# Side chains at the interface of a minibinder and CoA-binding protein

The target is CoA-binding protein.

Target sequence: MPTIAVVGAGPDRRKFSNKCVRAYLAAGWTVFPVHPTAETVEGIAVSKTIADIPVGKLDRVSVYLPPAVGVKAVEDLTVKPVGEVWLNPGADGPEVVAKAKELGLNVVQGCSIVDIGYSPAQFPEE

Starting binder sequence: DDKILEFKQTPDVLYLFIKVGGNLYDVFLFAGTLLILELNVKTPKRRMIVYEKSPPVTSLSTKEEVFEYAKLKIKAQ

Structure prediction before any mutation:
Amino acid sequence: MPTIAVVGAGPDRRKFSNKCVRAYLAAGWTVFPVHPTAETVEGIAVSKTIADIPVGKLDRVSVYLPPAVGVKAVEDLTVKPVGEVWLNPGADGPEVVAKAKELGLNVVQGCSIVDIGYSPAQFPEE
Amino acid sequence: DDKILEFKQTPDVLYLFIKVGGNLYDVFLFAGTLLILELNVKTPKRRMIVYEKSPPVTSLSTKEEVFEYAKLKIKAQ
């Protein structure tokens, strides 16, 4: 079963990061929301950092963080093996992309919800 | 006939559900990025046909502007 961390995913169902959690759950992935303060997201216990996630590697990481914190966030991804790193719209600032590539991460600029065949419009906001 | 079927706007996202040339599309303007997804009548999955971050996308702000630009991009496919 493929694994994904959704970085910046909180409980607000209006946000694309929350819709990403729901999309990957619907697609049969094991989903790890990452958030500094949330306790649960969509019934899943939240990890504060990538290092806290209880698996040795991640097949995908999807990032929904503003550029101001995005560089640090991609540096934190080097603590365990990760497959693709998806920088979604709003998270894909040139400095974040450049840092991730410098670190040898497999960066994809795009919408990770759409990549598995869903639209954000398919996920209720309530 | 080409038309807007649904419109929603928050401070973060402008969303249109539109009909163009007999097909249906989700259109999102979010974080300076335009996404257009085509609904496939033969499969339940959405297909991304436009992902654009450069001008003129960064100057689009109204329902009407986004709709006219989306039509241009769709018809250019």
């Amino acid at each position: 079963m493929p694994t994904i961390a959704v970085v910046g995913a909180g409980p607000d169902r209006r946000k694309f990061s929350n819709k990403c959690v729901r999309a990957y759950l619907a697609a049969g992935w094991t989903v790890f929301p990452v958030h500094p303060t949330a306790e649960t997201v969509e019934g899943i216990a939240v990890s504060k950092t990538i290092a806290d996630i209880p698996v040795g590697k991640l097949d995908r990481v999807s990032v929904y963080l503003p550029p101001a914190v995005g560089v640090k966030a991609v540096e934190d991804l080097t603590v365990k093996p990760v497959g693709e790193v998806w920088l979604n719209p709003g998270a894909d600032g040139p400095e974040v992309v450049a840092k991730a590539k410098e670190l040898g991460l497999n960066v994809v600029q795009g919408c990770s919800i759409v990549d598995i065949g869903y639209s954000p419009a398919q996920f209720p906001e309530e | 006939d080409d038309k807007i079927l649904e419109f929603k706007q928050t401070p973060d996202v402008l969303y249109l559900f539109i009909k163009v040339g007999g097909n249906l599309y989700d259109v999102f303007l979010f974080a300076g990025t335009l996404l257009i997804l085509e609904l496939n009548v033969k499969t339940p999955k959405r297909r991304m046909i436009v992902y654009e971050k450069s001008p003129p996308v960064t100057s689009l702000s109204t329902k009407e502007e986004v709709f006219e630009y989306a039509k241009l991009k769709i018809k250019a496919q």

All structures and binding effects here are computed rather than measured, so they may be mistaken.

## Strand 3 and its surroundings

Each mutant is compared with the template, the best design so far, initially the starting binder. Binder F28, on strand 3, rests against target F16, P120 and A121. Could you tell me whether F28→Y improves predicted affinity?

Result: No, predicted affinity drops. Y28 still touches target F16 and P120, and hydrogen-bonds to S119 and the A121 backbone. These bonds may not repay the cost of taking a hydroxyl out of water.

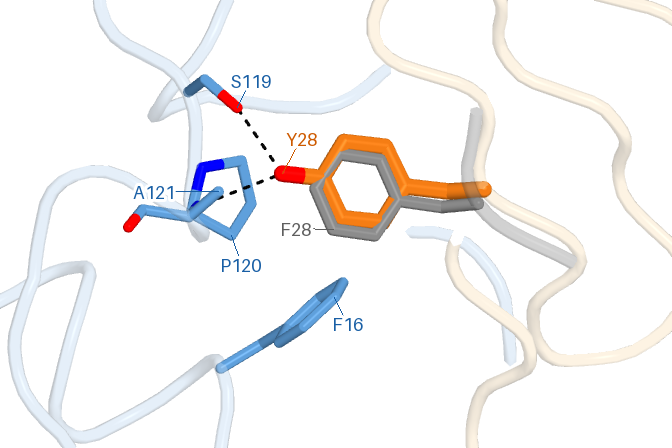
F28→Y, with the old side chain gray, the new one orange, and target F16, S119, P120 and A121 blue. In every panel, a dashed line is a polar contact in that particular model; some don't hold up in repeat predictions, and the text doesn't count them.

True or false: F28→D, at the same spot against target F16, P120 and A121, would boost predicted affinity.

Result: False; it goes down sharply, and the binder cannot be placed reliably. Aspartate probably both underfills the space and brings a charge to a nonpolar patch.

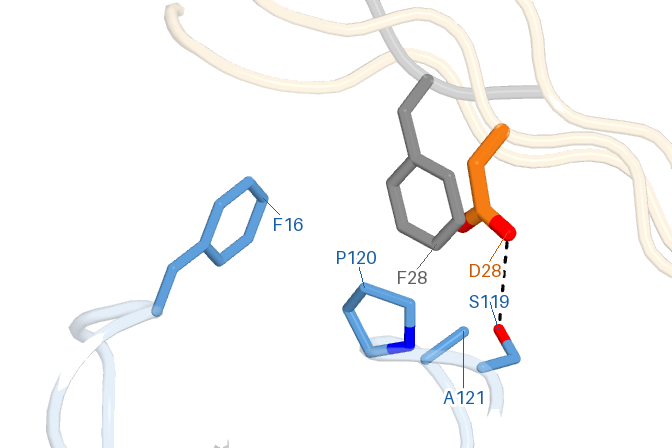
F28→D beside target F16, S119, P120 and A121.

Binder F30, also on strand 3, touches target F16 and P89. Is the F30→V mutant predicted to bind more tightly than the template?

Result: Yes, more tightly, and it becomes the template. V30 keeps only the contact with target F16, while binder K8 gains a salt bridge to target E125. A smaller, β-branched side chain may suit this strand position better.

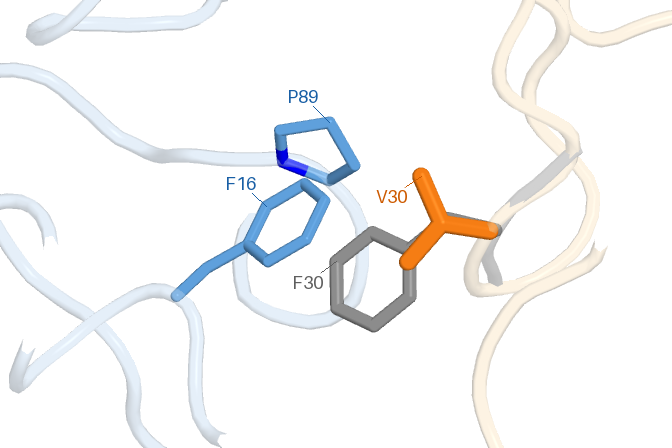
F30→V beside target F16 and P89.

Binder loop residue D12 forms a salt bridge with target K15, and binder D26, on strand 3, hydrogen-bonds to target S119. Can you say whether D12→S with D26→P improves predicted affinity?

Result: No, it drops steeply, leaving no dependable model of the complex. Proline lacks a backbone NH and may disrupt the strand, though neither replacement is tested alone.

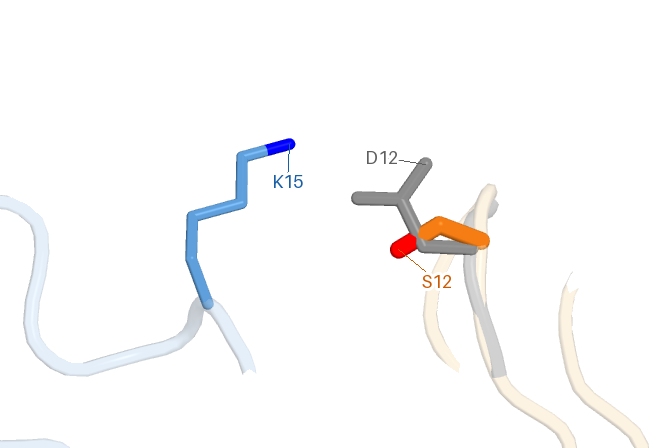
D12→S near target K15, with the mutant laid onto the template's pose.

Binder K8, on strand 1, pairs with target E125, while binder F28 meets target F16, P120 and A121. True or false: K8→T with F28→I would raise computed affinity.

Result: False; it falls a long way, and the binder's placement becomes uncertain. Loss of the flat ring is a plausible cause, but removing the lysine's charge could contribute.

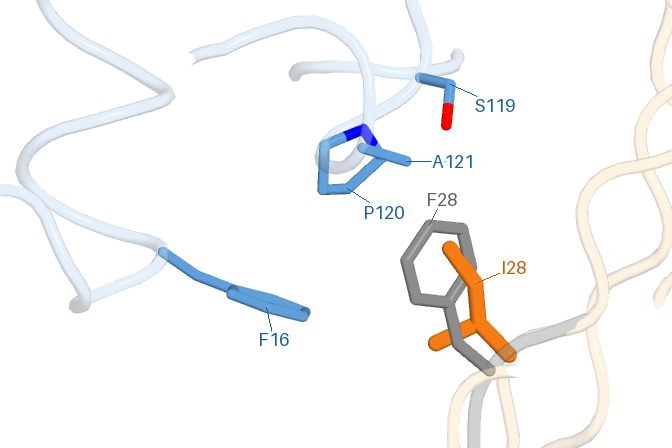
F28→I beside target F16, S119, P120 and A121.

Binder L16, on strand 2, makes no lasting contact with the target. Is the L16→M mutant expected to bind more tightly than the template?

Result: No, about as tightly in the prediction, so L16 stays. Methionine makes no lasting contact either, which probably explains why this nonpolar exchange matters little.

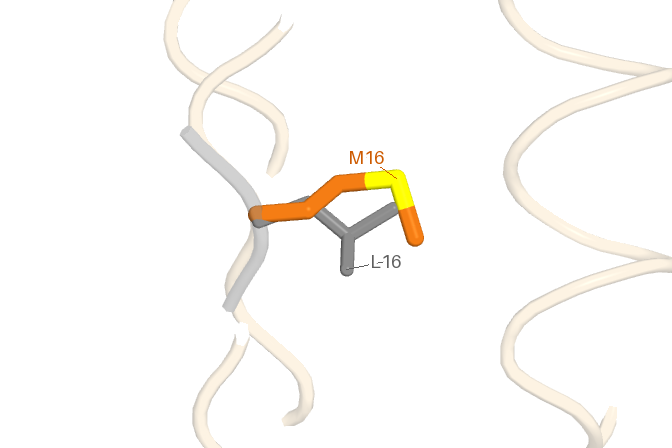
L16→M, with no target residue close enough to draw.

## Strands 4 and 5 and the following loop

Binder L37, on strand 4, lies against target V114 and S119. Could you tell me whether L37→F improves modelled affinity?

Result: No, it drops greatly. F37 touches target C111 and V114, but the salt bridges to target K15 and E125 disappear, as does binder R46's contact with target Y118. The bulkier ring may shift the whole binder.

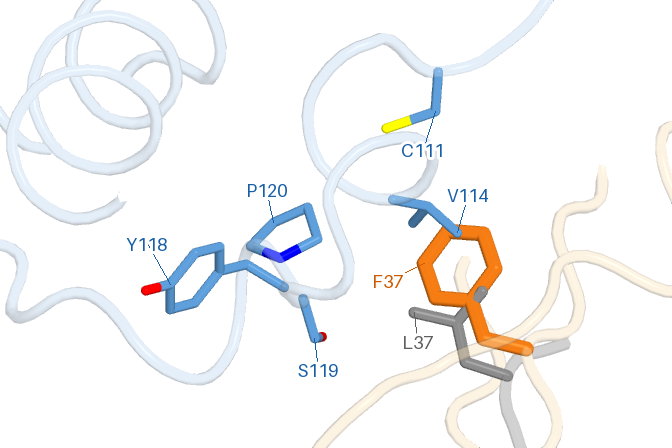
L37→F among target C111, V114, Y118, S119 and P120.

Binder V13, on strand 2, touches target F16, and binder M48, on strand 5, only grazes target V114. True or false: V13→I with M48→W would boost predicted affinity.

Result: False; it goes down sharply. I13 still meets target F16, and W48 reaches target W86, G110 and V114. Tryptophan may crowd the interface despite its added contacts, although its effect cannot be separated from that of V13→I.

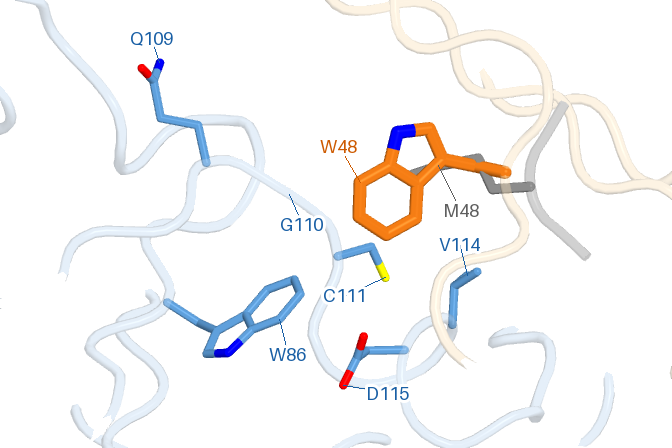
M48→W among target W86, Q109, G110, C111, V114 and D115.

Along strand 5, binder M48 brushes target V114 and binder K53 forms a salt bridge with target D92. Is the mutant carrying M48→I and K53→A predicted to bind more tightly than the template?

Result: No, far less tightly. I48 settles against target V114, but A53 has no stable contact. The missing charge pair is a likely contributor, though this mutant alone cannot establish that.

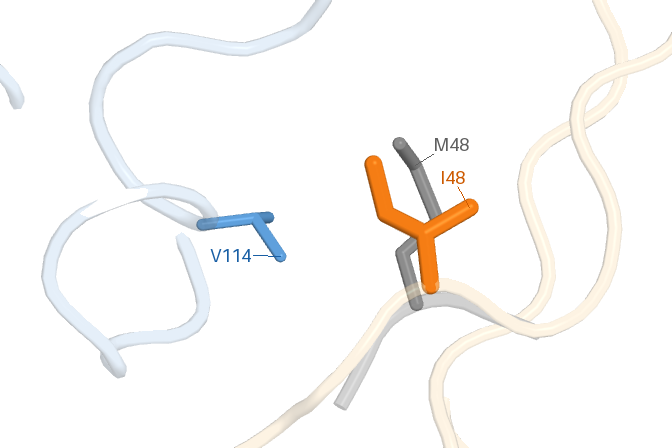
M48→I beside target V114.

Can you say whether K53→G, replacing only the binder's salt-bridge partner for target D92, improves predicted affinity?

Result: No, predicted affinity drops. G53 makes no lasting contact. The lost salt bridge probably matters, and glycine may also loosen the strand.

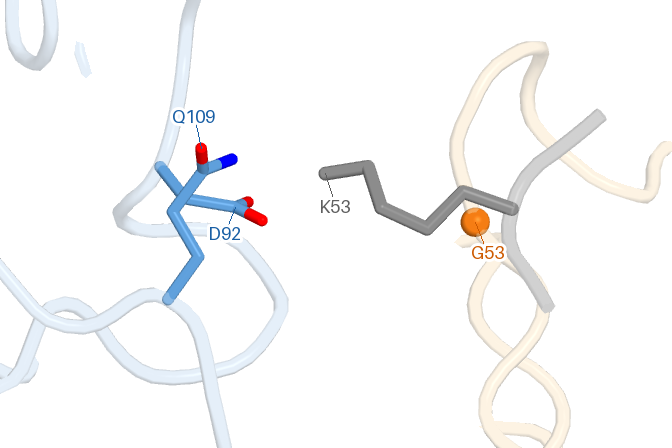
K53→G near target D92 and Q109.

Binder K45, on strand 5, skims target I116 and G117. True or false: K45→Y would increase computed affinity.

Result: False; it goes down. Y45 rests on target G117 and binder P44 gains a backbone hydrogen bond to target Q122, but binder V30 loses touch with target F16. The local gains may come at the expense of the fit elsewhere.

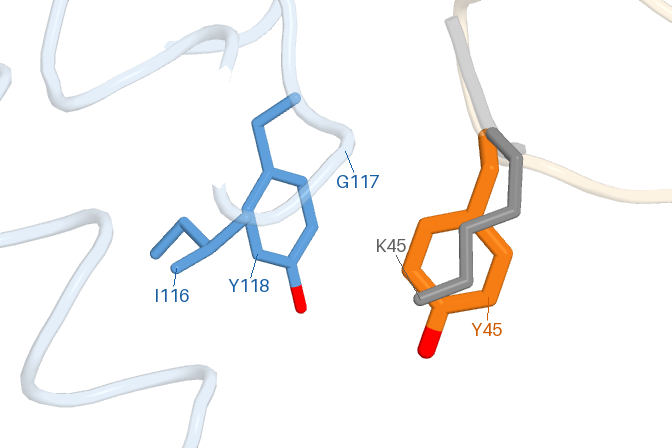
K45→Y beside target I116, G117 and Y118.

Binder P56 sits in a loop, without a consistent target contact. Is the P56→E mutant modelled to bind more tightly than the template?

Result: No, just about as tightly, and P56 is retained. Glutamate finds no steady partner either, so this position appears to contribute little.

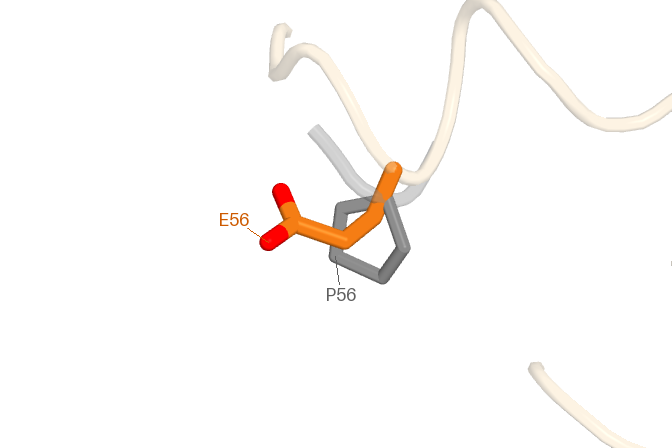
P56→E, with no target residue near enough to show.

Back on strand 4, binder L37 contacts target V114 and S119. Could you tell me whether L37→R improves predicted affinity?

Result: No, it drops steeply, and no reliable bound arrangement emerges. A long, charged side chain probably fits poorly against target V114. Together with L37→F, this suggests a site suited to a medium-sized aliphatic residue.

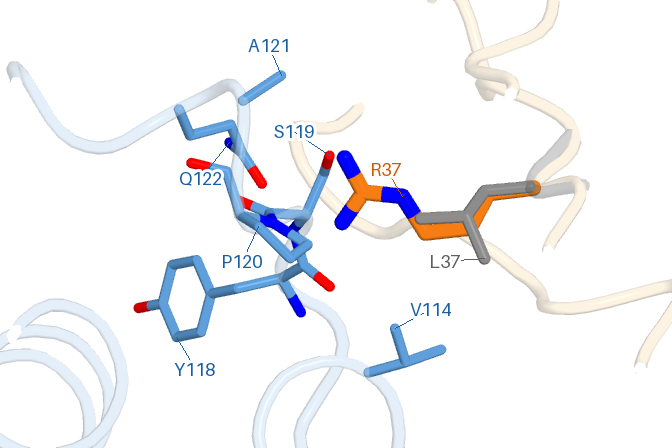
L37→R laid onto the template's pose, near target V114 and Y118 through Q122.

## Strands 3 and 5 across the target surface

The template so far carries only F30→V. Its V30 touches target F16, while its loop residue S59 has no regular contact. True or false: V30→I with S59→A would boost predicted affinity.

Result: True, it goes up, and both replacements enter the template. I30 still touches target F16, A59 has no steady partner, and binder D12 loses its salt bridge to target K15. These contacts do not explain the gain. Isoleucine may fill the space better, but neither replacement can be credited alone.

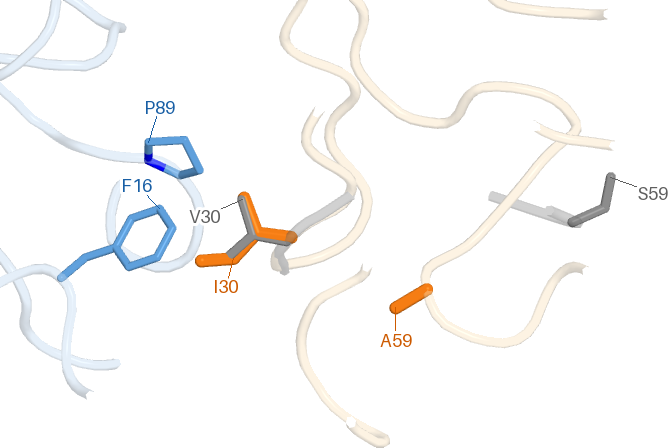
V30→I and S59→A, with target F16 and P89.

Binder R46, on strand 5, shares a backbone-to-backbone hydrogen bond with target G117 and lies against target Y118, S119 and Q122. Is the R46→W mutant predicted to bind more tightly than the template?

Result: Yes, more tightly, and W46 is carried forward. It keeps the backbone bond and the contacts with target Y118 and S119, giving up Q122. The broad, rigid indole may cover this loop better than flexible arginine does.

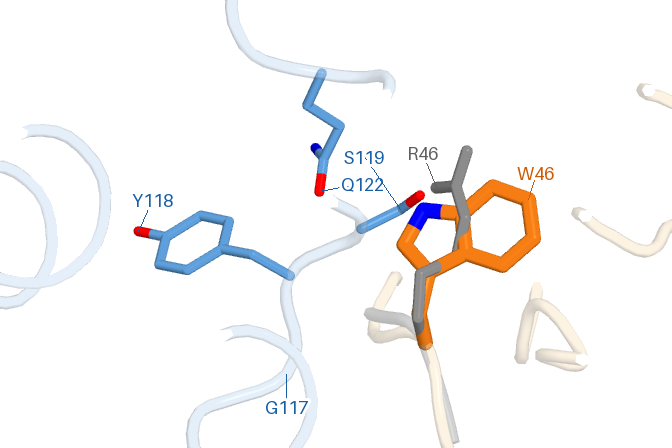
R46→W beside target G117, Y118, S119 and Q122.

On strand 3, binder D26 hydrogen-bonds to target S119 and binder I30 touches target F16. Can you say whether D26→L with I30→L improves computed affinity?

Result: No, it drops greatly. L26 only brushes target S119 and A121, L30 still meets target F16, and binder M48 loses contact with target V114. The lost hydrogen bond, the lost β-branching at position 30, or both could be responsible.

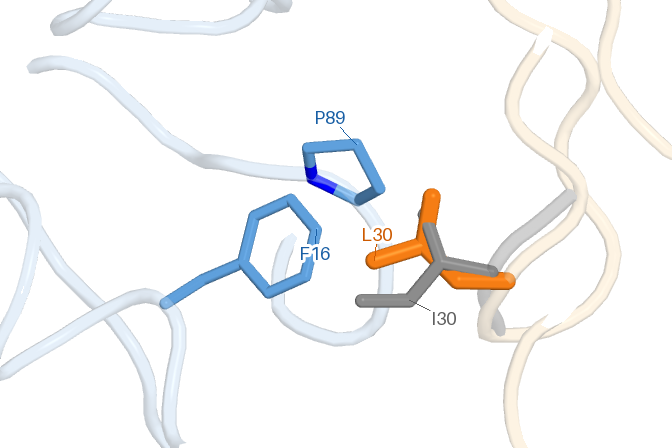
I30→L beside target F16 and P89.

In the current template, binder M48 on strand 5 sits against target V114. True or false: M48→I alone would raise predicted affinity.

Result: False; it stays about level, so M48 remains. I48 keeps that contact, while binder A31 and L35 lose theirs with target P89 and C111, respectively. This tolerance points to K53→A as the likelier cause of the earlier paired loss, although the template has since changed.

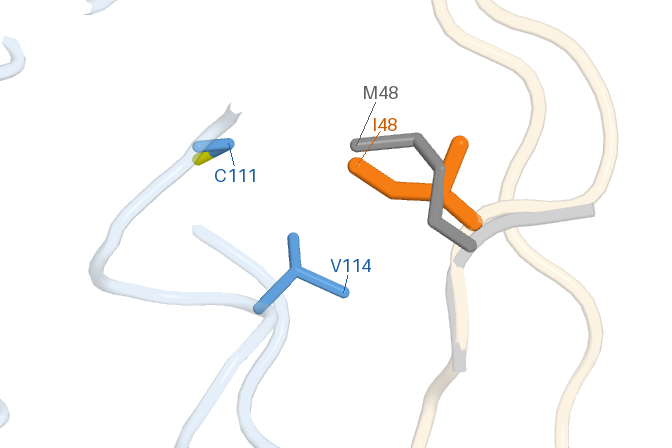
M48→I beside target C111 and V114.

## The whole interface

The best design carries F30→I, R46→W and S59→A. It is predicted to bind far better than the starting binder, with a confidently modelled interface.

Final binder sequence: DDKILEFKQTPDVLYLFIKVGGNLYDVFLIAGTLLILELNVKTPKWRMIVYEKSPPVTALSTKEEVFEYAKLKIKAQ

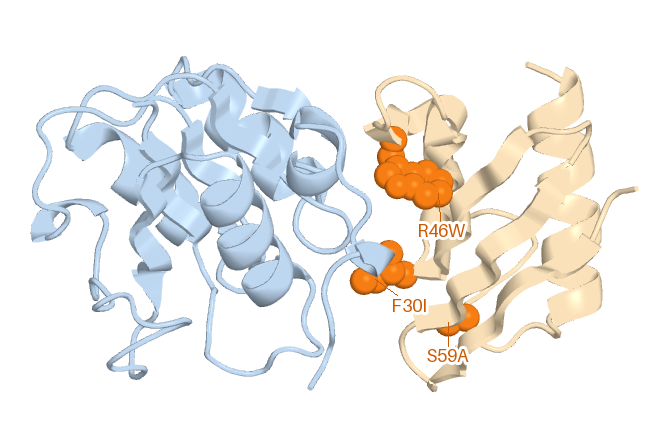
The final complex, with the target pale blue, the binder pale orange and side chains that differ from the start as orange spheres.

The predictions favor a nonpolar binder face with carefully sized side chains. Binder position 28 does best with phenylalanine against target F16, P120 and A121, and position 30 with isoleucine or valine beside target F16. Target V114 is well served by binder L37 and by methionine or isoleucine at 48. At binder position 46, tryptophan is preferred over arginine for covering target Y118 and S119, with the backbone bonded to target G117. Binder A31, T33, L35 and Y51 surround target P89, though their alternatives are untested.

The predictions also favor keeping binder K53 paired with target D92 and, less certainly, binder D26 bonded to target S119. They argue against charged or larger residues at binder positions 28 and 37, and against tyrosine at 45. Proline or leucine at 26 and tryptophan at 48 also look unfavorable, but that evidence comes only from paired replacements.